Client: Which surface does the binder cover on my target, an anti-sigma factor antagonist from Actinomycetes?

Target: MADDFSTDVAQDGDATVIHVRGEIDLATCERLRDAIEPHLGPAQTIVLDLSGVAFMDSSCMDLLVQARGRLTSDGGSLVLRNPSNSARLVLAASQAEDLIEADSEVHRPDSN

Starting binder: SSYSIADVLLEVYEEVPEEAKPLAAKILQELQVYAREQGLYPPFDSPEELKKLLKEMVEEGGSEESKKEIIKFAEEEKEELEAQ

In silico complex, binder last:
């Protein structure tokens, strides 16, 4: 049975953008790790685009925290872009909203 | 058109007072996991009733009685979907 989990990789400047779709849970965590692992390296910036993530629970939070730690220790970074509503809830519940990309793309002319 | 359970849960989370958000997030995420484990998934036909029950649950600090009401509502939605 297909669980619609998939990833695609693109470049955005110096950042590697990984578009994740489907569910992030215990069953897919290894596949998410396999998508991230090739891009871990010195001075690398990884952006996980979560706009297509229909469901997320806390099963992969250790993976994400460890990946960020590895990247930041070597001068890089890992951020989450466009978290879906499910992802936003689990990030809030895990006190991990600091993984979310700084809100530079939501630039409102009169918001301040 | 139809709302997912995650849509409703996040709307409730965003509407609670800032001081209540850490507890609300934990309560609401637990329900998201339960709903998925029980096969209770979108679409919901009556998101406003679910939203009301969720807000009451959060305001009561996740009381056992309000959790039971949410679970019962979710089970009734599942039964309705399976009857279709």
């Amino acid at each position: 049975m297909a669980d619609d989990f998939s990833t695609d990789v693109a470049q955005d400047g110096d950042a590697t953008v990984i578009h994740v779709r489907g569910e992030i849970d215990l069953a897919t965590c290894e596949r998410l790790r396999d998508a991230i692992e090739p891009h871990l390296g010195p001075a690398q910036t990884i952006v996980l685009d979560l706009s297509g993530v229909a469901f997320m629970d806390s099963s992969c939070m250790d993976l994400l925290v460890q990946a960020r730690g590895r990247l930041t220790s070597d001068g890089g970074s890992l951020v989450l872009r466009n978290p879906s509503n499910s992802a936003r809830l689990v990030l809030a519940a895990s006190q991990a909203e600091d993984l979310i990309e700084a809100d530079s793309e939501v630039h409102r002319p009169d918001s301040n | 058109s139809s709302y997912s359970i995650a849509d409703v849960l996040l709307e409730v989370y965003e509407e609670v007072p800032e001081e209540a958000k850490p507890l609300a997030a934990k309560i609401l995420q637990e329900l998201q996991v339960y709903a998925r484990e029980q096969g209770l998934y979108p679409p919901f036909d009556s998101p406003e009733e679910l939203k009301k029950l969720l807000k009451e649950m959060v305001e009561e600090g996740g009381s056992e009685e309000s959790k039971k009401e949410i679970i019962k509502f979710a089970e009734e939605e599942k039964e309705e979907l399976e009857a279709q």

Consultant: Two binder helices lie across the target's helix running from Asn85 to Ala93, and reach its loop residues Glu23 and Phe55. Every structure and binding effect here comes from computation, with nothing measured.

Client: What do the binder mutations Leu10Tyr and Arg36Lys do?

Consultant: They give a predicted gain and become the baseline, the best design so far. On the first helix, Tyr10 still meets the target's Asn85 and Arg88 and adds Leu89, as does binder Tyr13. On the second, Lys36 keeps the salt bridge to target Glu23 but drops the one to Asp25. Broader packing may explain the gain.

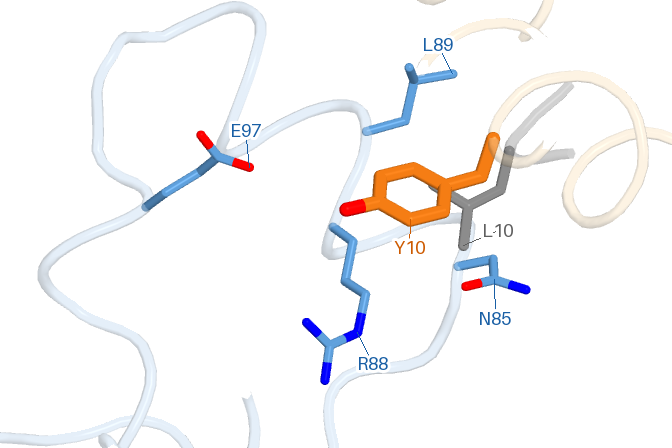
Leu10Tyr by target Asn85, Arg88 and Leu89, with the old side chain gray, the new orange and target residues blue. Each close-up shows one of several predicted models, with close polar atoms joined by dashes; some don't hold up in repeat predictions, and the text doesn't count them.

Client: And Ala25Glu with Leu28Gln?

Consultant: These are computed to be highly unfavorable, with no reliable bound structure. In the second helix, Ala25 rests on the target's Ala92 and Ala93, and Leu28 on Leu89. That nonpolar patch probably suits polar replacements poorly.

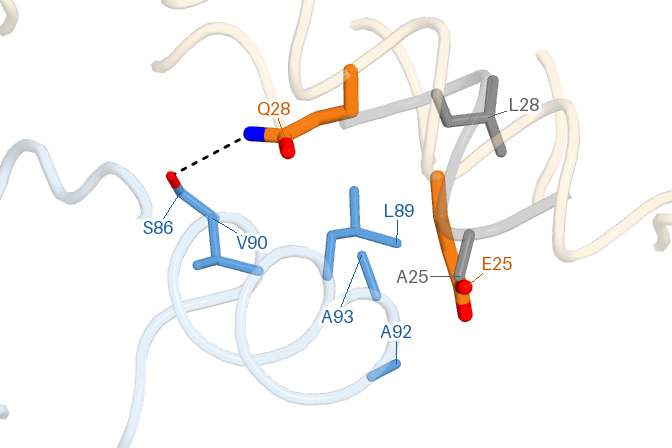
Ala25Glu and Leu28Gln near target Leu89, Ala92 and Ala93.

Client: What about Gln29Leu and Tyr41Pro?

Consultant: Expect a weaker binder. Leu29 adds target Leu89 to glutamine's contacts with Val90 and Ala93, but proline in the loop gives up tyrosine's contact with target Phe55, possibly the greater cost.

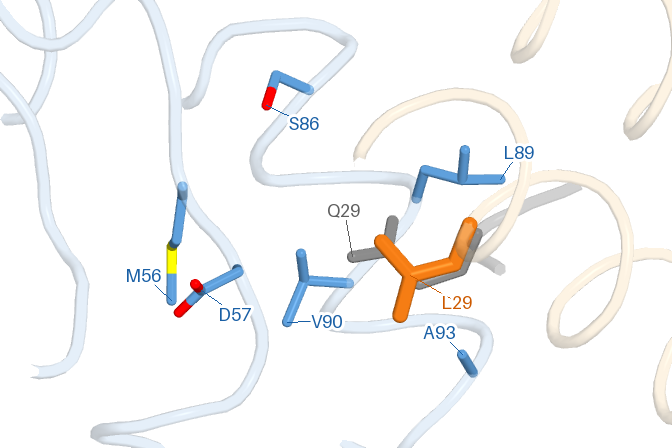
Gln29Leu near target Leu89, Val90 and Ala93.

Client: Ala6Met, Asp7Gly and Gln29His?

Consultant: A predicted loss. His29 additionally reaches target Asp57, and Tyr13 hydrogen-bonds to target Glu97. However, the first helix loses Ala6's contact with target Ser86 and Asp7's hydrogen bond to Asn85, which may loosen that end.

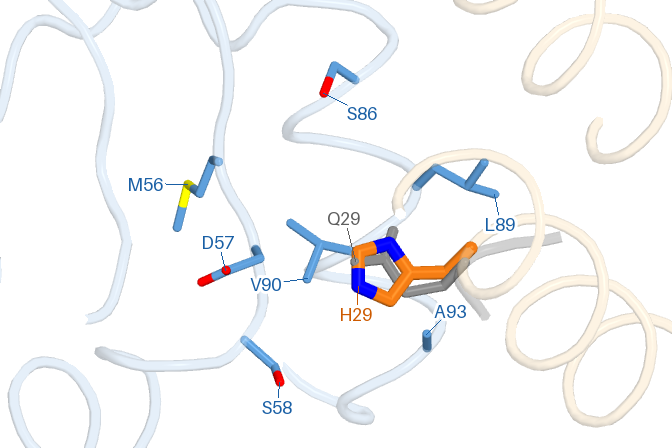
Gln29His near target Asp57, Val90 and Ala93.

Client: Suppose we combine Asp7Glu and Gln29Asn.

Consultant: That is predicted to be harmful. Asn29 adds target Leu89, but Glu7 only grazes target Asn85. The charge is unchanged, so the longer side chain may misplace the hydrogen-bonding group.

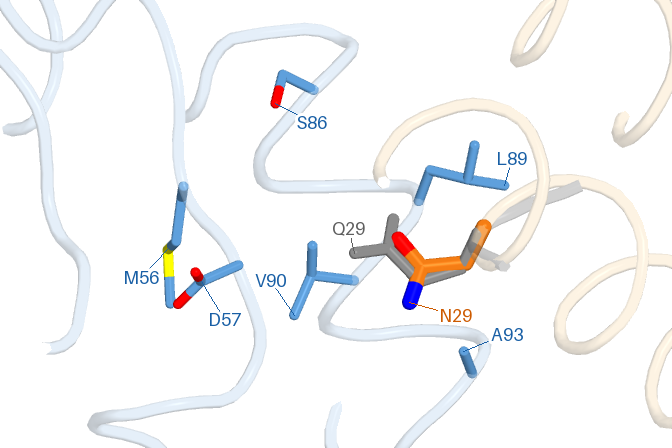
Gln29Asn near target Leu89, Val90 and Ala93.

Client: How do Tyr10Met, Lys26Arg and Leu28Ile fare?

Consultant: The predicted loss is large. Met10 keeps tyrosine's partners, Arg26 skims target Ala93 as lysine does, and Ile28 still meets target Leu89. The contacts don't explain this result.

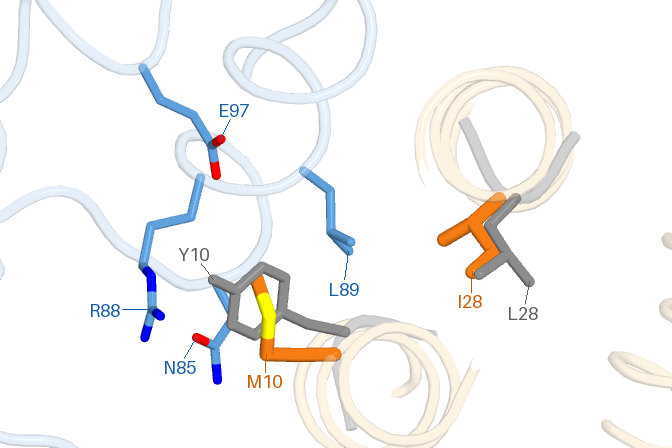
Tyr10Met and Leu28Ile near target Asn85, Arg88 and Leu89.

Client: Tyr13Phe, Gln29Glu and Lys36Glu?

Consultant: This variant is computed to be unfavorable. Phe13 still covers the target's Leu89 and Ala92, and Glu29 its Val90 and Ala93. Glu36, though, puts a negative charge beside target Glu23, probably turning attraction into repulsion.

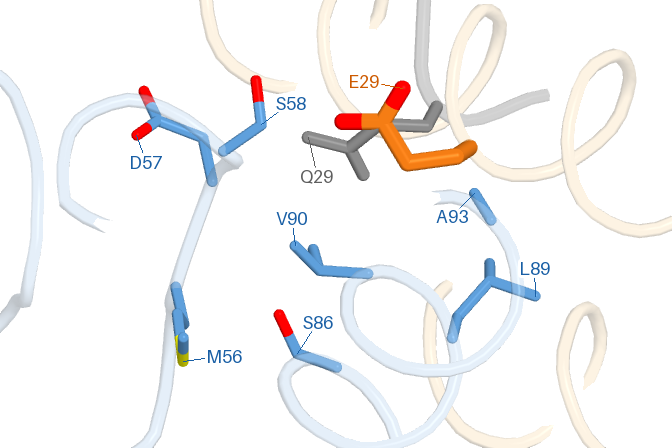
Gln29Glu near target Asp57, Val90 and Ala93.

Client: What happens with Ala6Pro, Tyr13Trp and Leu28Asp?

Consultant: It is expected to be a much weaker binder, and its placement is uncertain. Proline could distort the first helix by target Ser86, tryptophan could crowd Ala92, and aspartate would press a charge against Leu89.

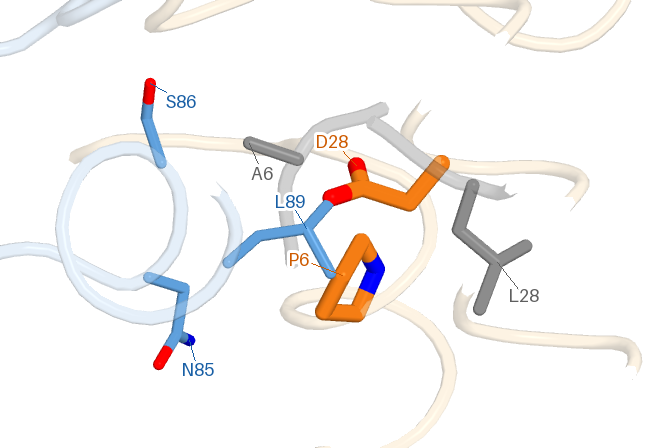
Ala6Pro and Leu28Asp, overlaid on the baseline's pose, near target Asn85, Ser86 and Leu89.

Client: And Leu28Asn with Val33Phe?

Consultant: They are predicted to be very harmful, leaving no dependable pose. Asparagine is a small, polar substitute for leucine against target Leu89, while phenylalanine adds bulk where Val33 just brushes target Asp57. Either could be responsible.

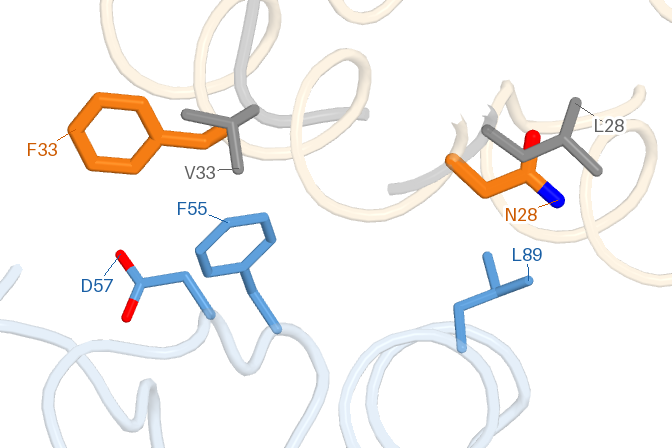
Leu28Asn and Val33Phe near target Phe55, Asp57 and Leu89.

Client: Ala6Gln and Leu28Lys?

Consultant: A large predicted loss, with the binding position unresolved. Glutamine may not fit alanine's space by target Ser86, and lysine brings a charge to the nonpolar contact with Leu89.

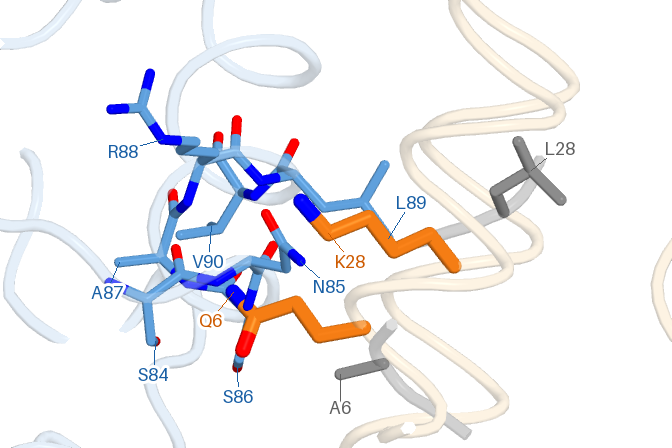
Ala6Gln and Leu28Lys, overlaid on the baseline's pose, near target Asn85, Ser86 and Leu89.

Client: What about Asp7Asn with Lys36Met?

Consultant: The pair is computed to be strongly unfavorable. Asn7 keeps the hydrogen bond to target Asn85, and Met36 stays on target Phe55. But the Glu23 salt bridge disappears, and binder Gln32 slips off Phe55 and Leu89, suggesting a less secure second helix.

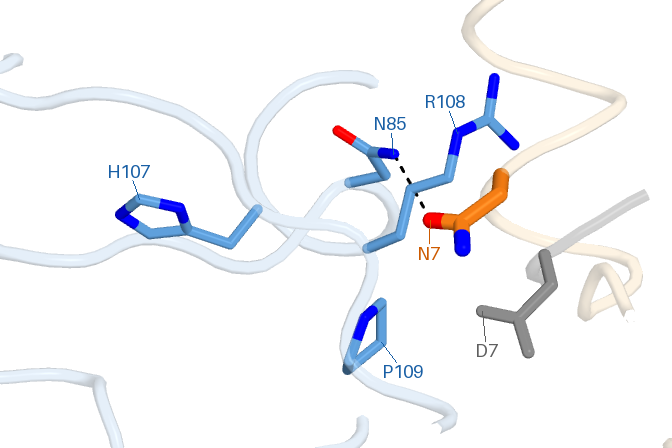
Asp7Asn near target Asn85, Arg108 and Pro109.

Client: Tyr10Thr, Lys36Gly and Tyr41Phe?

Consultant: Expect a far weaker binder, with no trustworthy pose. Threonine is probably too short to span the target's Asn85, Arg88 and Leu89, and glycine cannot bridge to Glu23. Phe41 retains a ring that could meet Phe55, but its effect is inseparable from theirs.

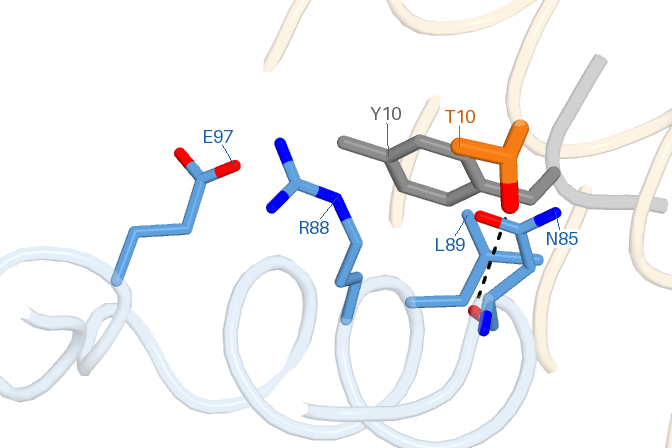
Tyr10Thr near target Asn85, Arg88 and Leu89.

Client: How about Ala6Asn and Gln32Tyr?

Consultant: The predicted loss is severe, and the complex cannot be modelled with confidence. Both original residues touch target Ser86, with Gln32 hydrogen-bonding to it between Phe55 and Leu89. Enlarging both may overcrowd that spot.

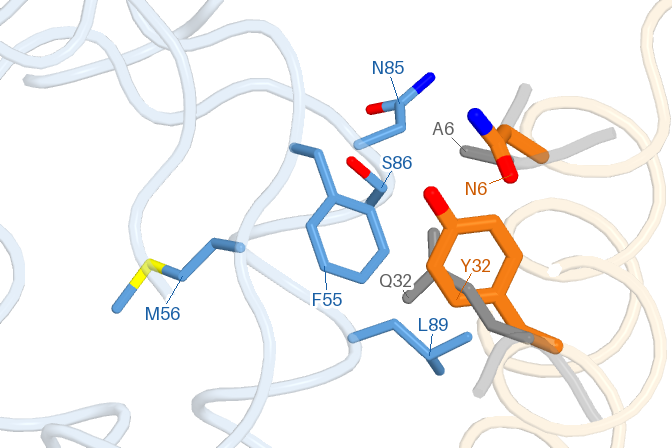
Gln32Tyr and Ala6Asn near target Phe55, Ser86 and Leu89.

Client: And Gln29Trp with Gln32Phe?

Consultant: These are predicted to be harmless, about level with the baseline, which stays. Trp29 spreads beyond the target's Val90 and Ala93 to Phe55, Asp57, Ser86 and Leu89, and binder Tyr10 and Tyr13 hydrogen-bond to target Glu97. Phe32 loses the Ser86 hydrogen bond and the Leu89 contact, and Lys36 loses its salt bridge. The changes seem to cancel.

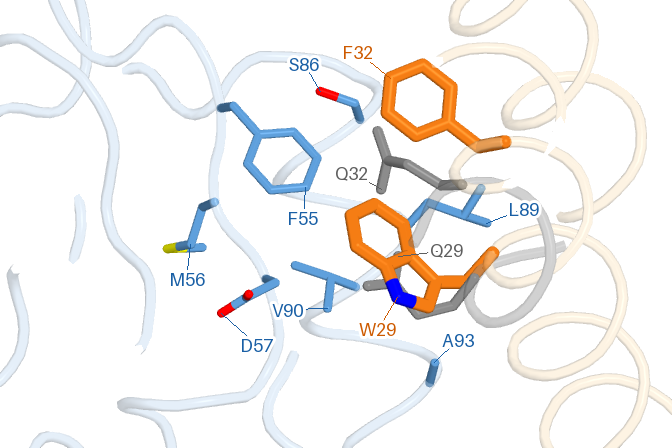
Gln29Trp and Gln32Phe near target Phe55, Ser86, Leu89 and Val90.

Client: What do Pro22Leu and Pro42Ile do?

Consultant: They are predicted to be helpful, and both join the baseline. Neither proline holds a lasting target contact, and nor does Ile42 in the loop. Leu22, early in the second helix, reaches the target's Ala93 and Gln95, and binder Lys26 settles onto Ala93. This extension plausibly outweighs Gln32 easing off target Leu89.

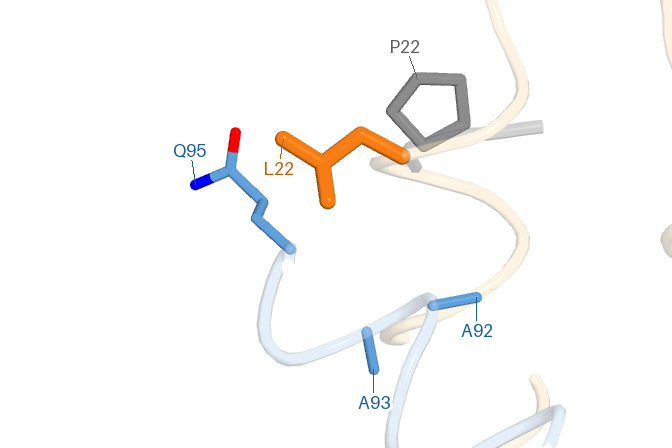
Pro22Leu near target Ala92, Ala93 and Gln95.

Client: Glu56Lys, Met57Leu and Glu60Asn?

Consultant: They are computed to be favorable and are carried forward too. All sit in the binder's third helix, without consistent target contact before or after, so contacts offer no explanation. Reduced negative charge might suit this acidic target, but that is conjecture.

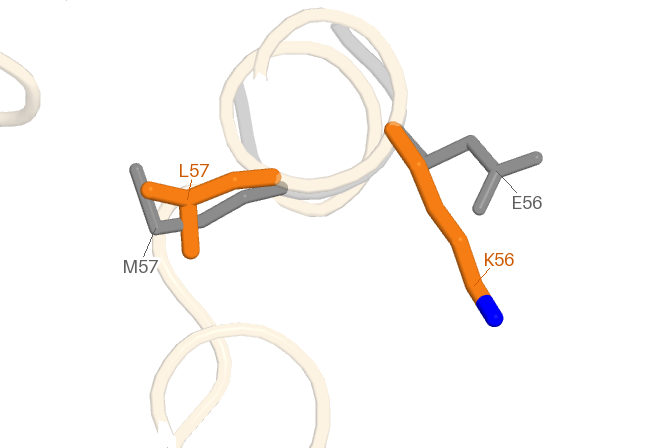
Glu56Lys and Met57Leu, with no target residue close enough to draw.

Client: What about Glu14Met, Lys36Tyr and Tyr41Val?

Consultant: A predicted loss. In this baseline, Glu14 on the first helix forms a salt bridge with target Arg108, which methionine cannot. Tyr36 trades the Glu23 salt bridge for a hydrogen bond, and both Val41 and binder Gln32 leave target Phe55. Each could contribute.

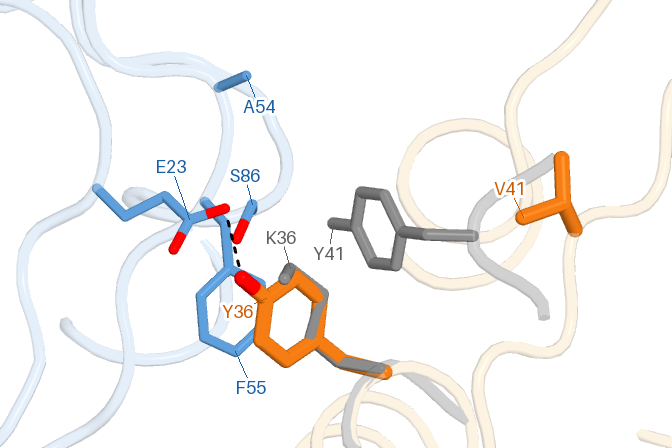
Lys36Tyr and Tyr41Val near target Glu23 and Phe55.

Client: And Asp7Gln, Tyr10Leu and Gln32His?

Consultant: This is expected to be a much weaker binder, and it sits differently. Positions 7 and 10 lose their hold on the target, including Asn85, while His32 keeps Phe55 but neither Ser86 nor Leu89. The starting design also has Leu10, so leucine alone is unlikely to explain the shift.

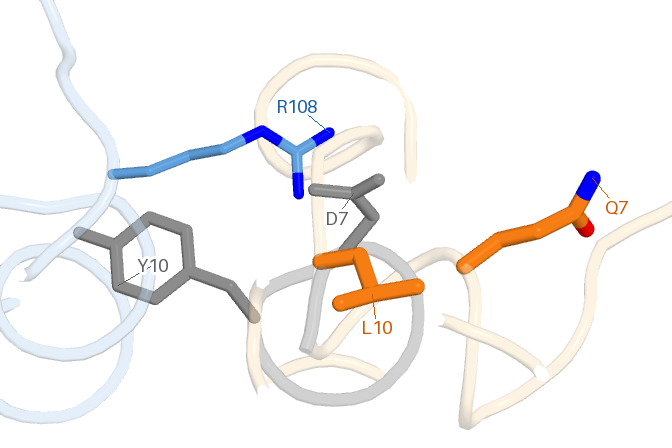
Tyr10Leu and Asp7Gln, with the binders superimposed, and target Arg108.

Client: Which design comes out best?

Consultant: The one carrying Leu10Tyr, Pro22Leu, Arg36Lys, Pro42Ile, Glu56Lys, Met57Leu and Glu60Asn. Its interface is confidently modelled, with a large predicted gain over the start.

Final binder: SSYSIADVLYEVYEEVPEEAKLLAAKILQELQVYAKEQGLYIPFDSPEELKKLLKKLVENGGSEESKKEIIKFAEEEKEELEAQ

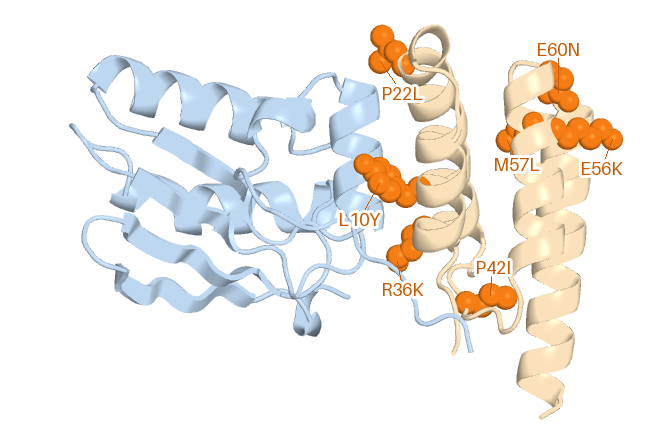
The final complex, target pale blue and binder pale orange, with side chains that differ from the start as orange spheres.

Client: So what does this target want from a binder?

Consultant: Mutations come in groups here, so each position's role is inferred. The predictions favor nonpolar cover for the target's Leu89 to Ala93, supplied by binder Leu9, Leu22, Ala25 and Leu28 and the rings of Tyr10 and Tyr13. Around that core, they favor a small residue at 6, Gln29 over target Val90, and the Tyr41 ring on target Phe55. They also favor polar pairs: binder Asp7 with target Asn85, Gln32 with Ser86, Glu14 with Arg108, and a positive charge at 36 with Glu23.

They argue against removing or reversing that positive charge, and above all against replacing Leu28, since every variant that does so shows a large predicted loss, even with isoleucine. Extra contacts at 29 bring no predicted gain in variants that sacrifice these neighboring interactions.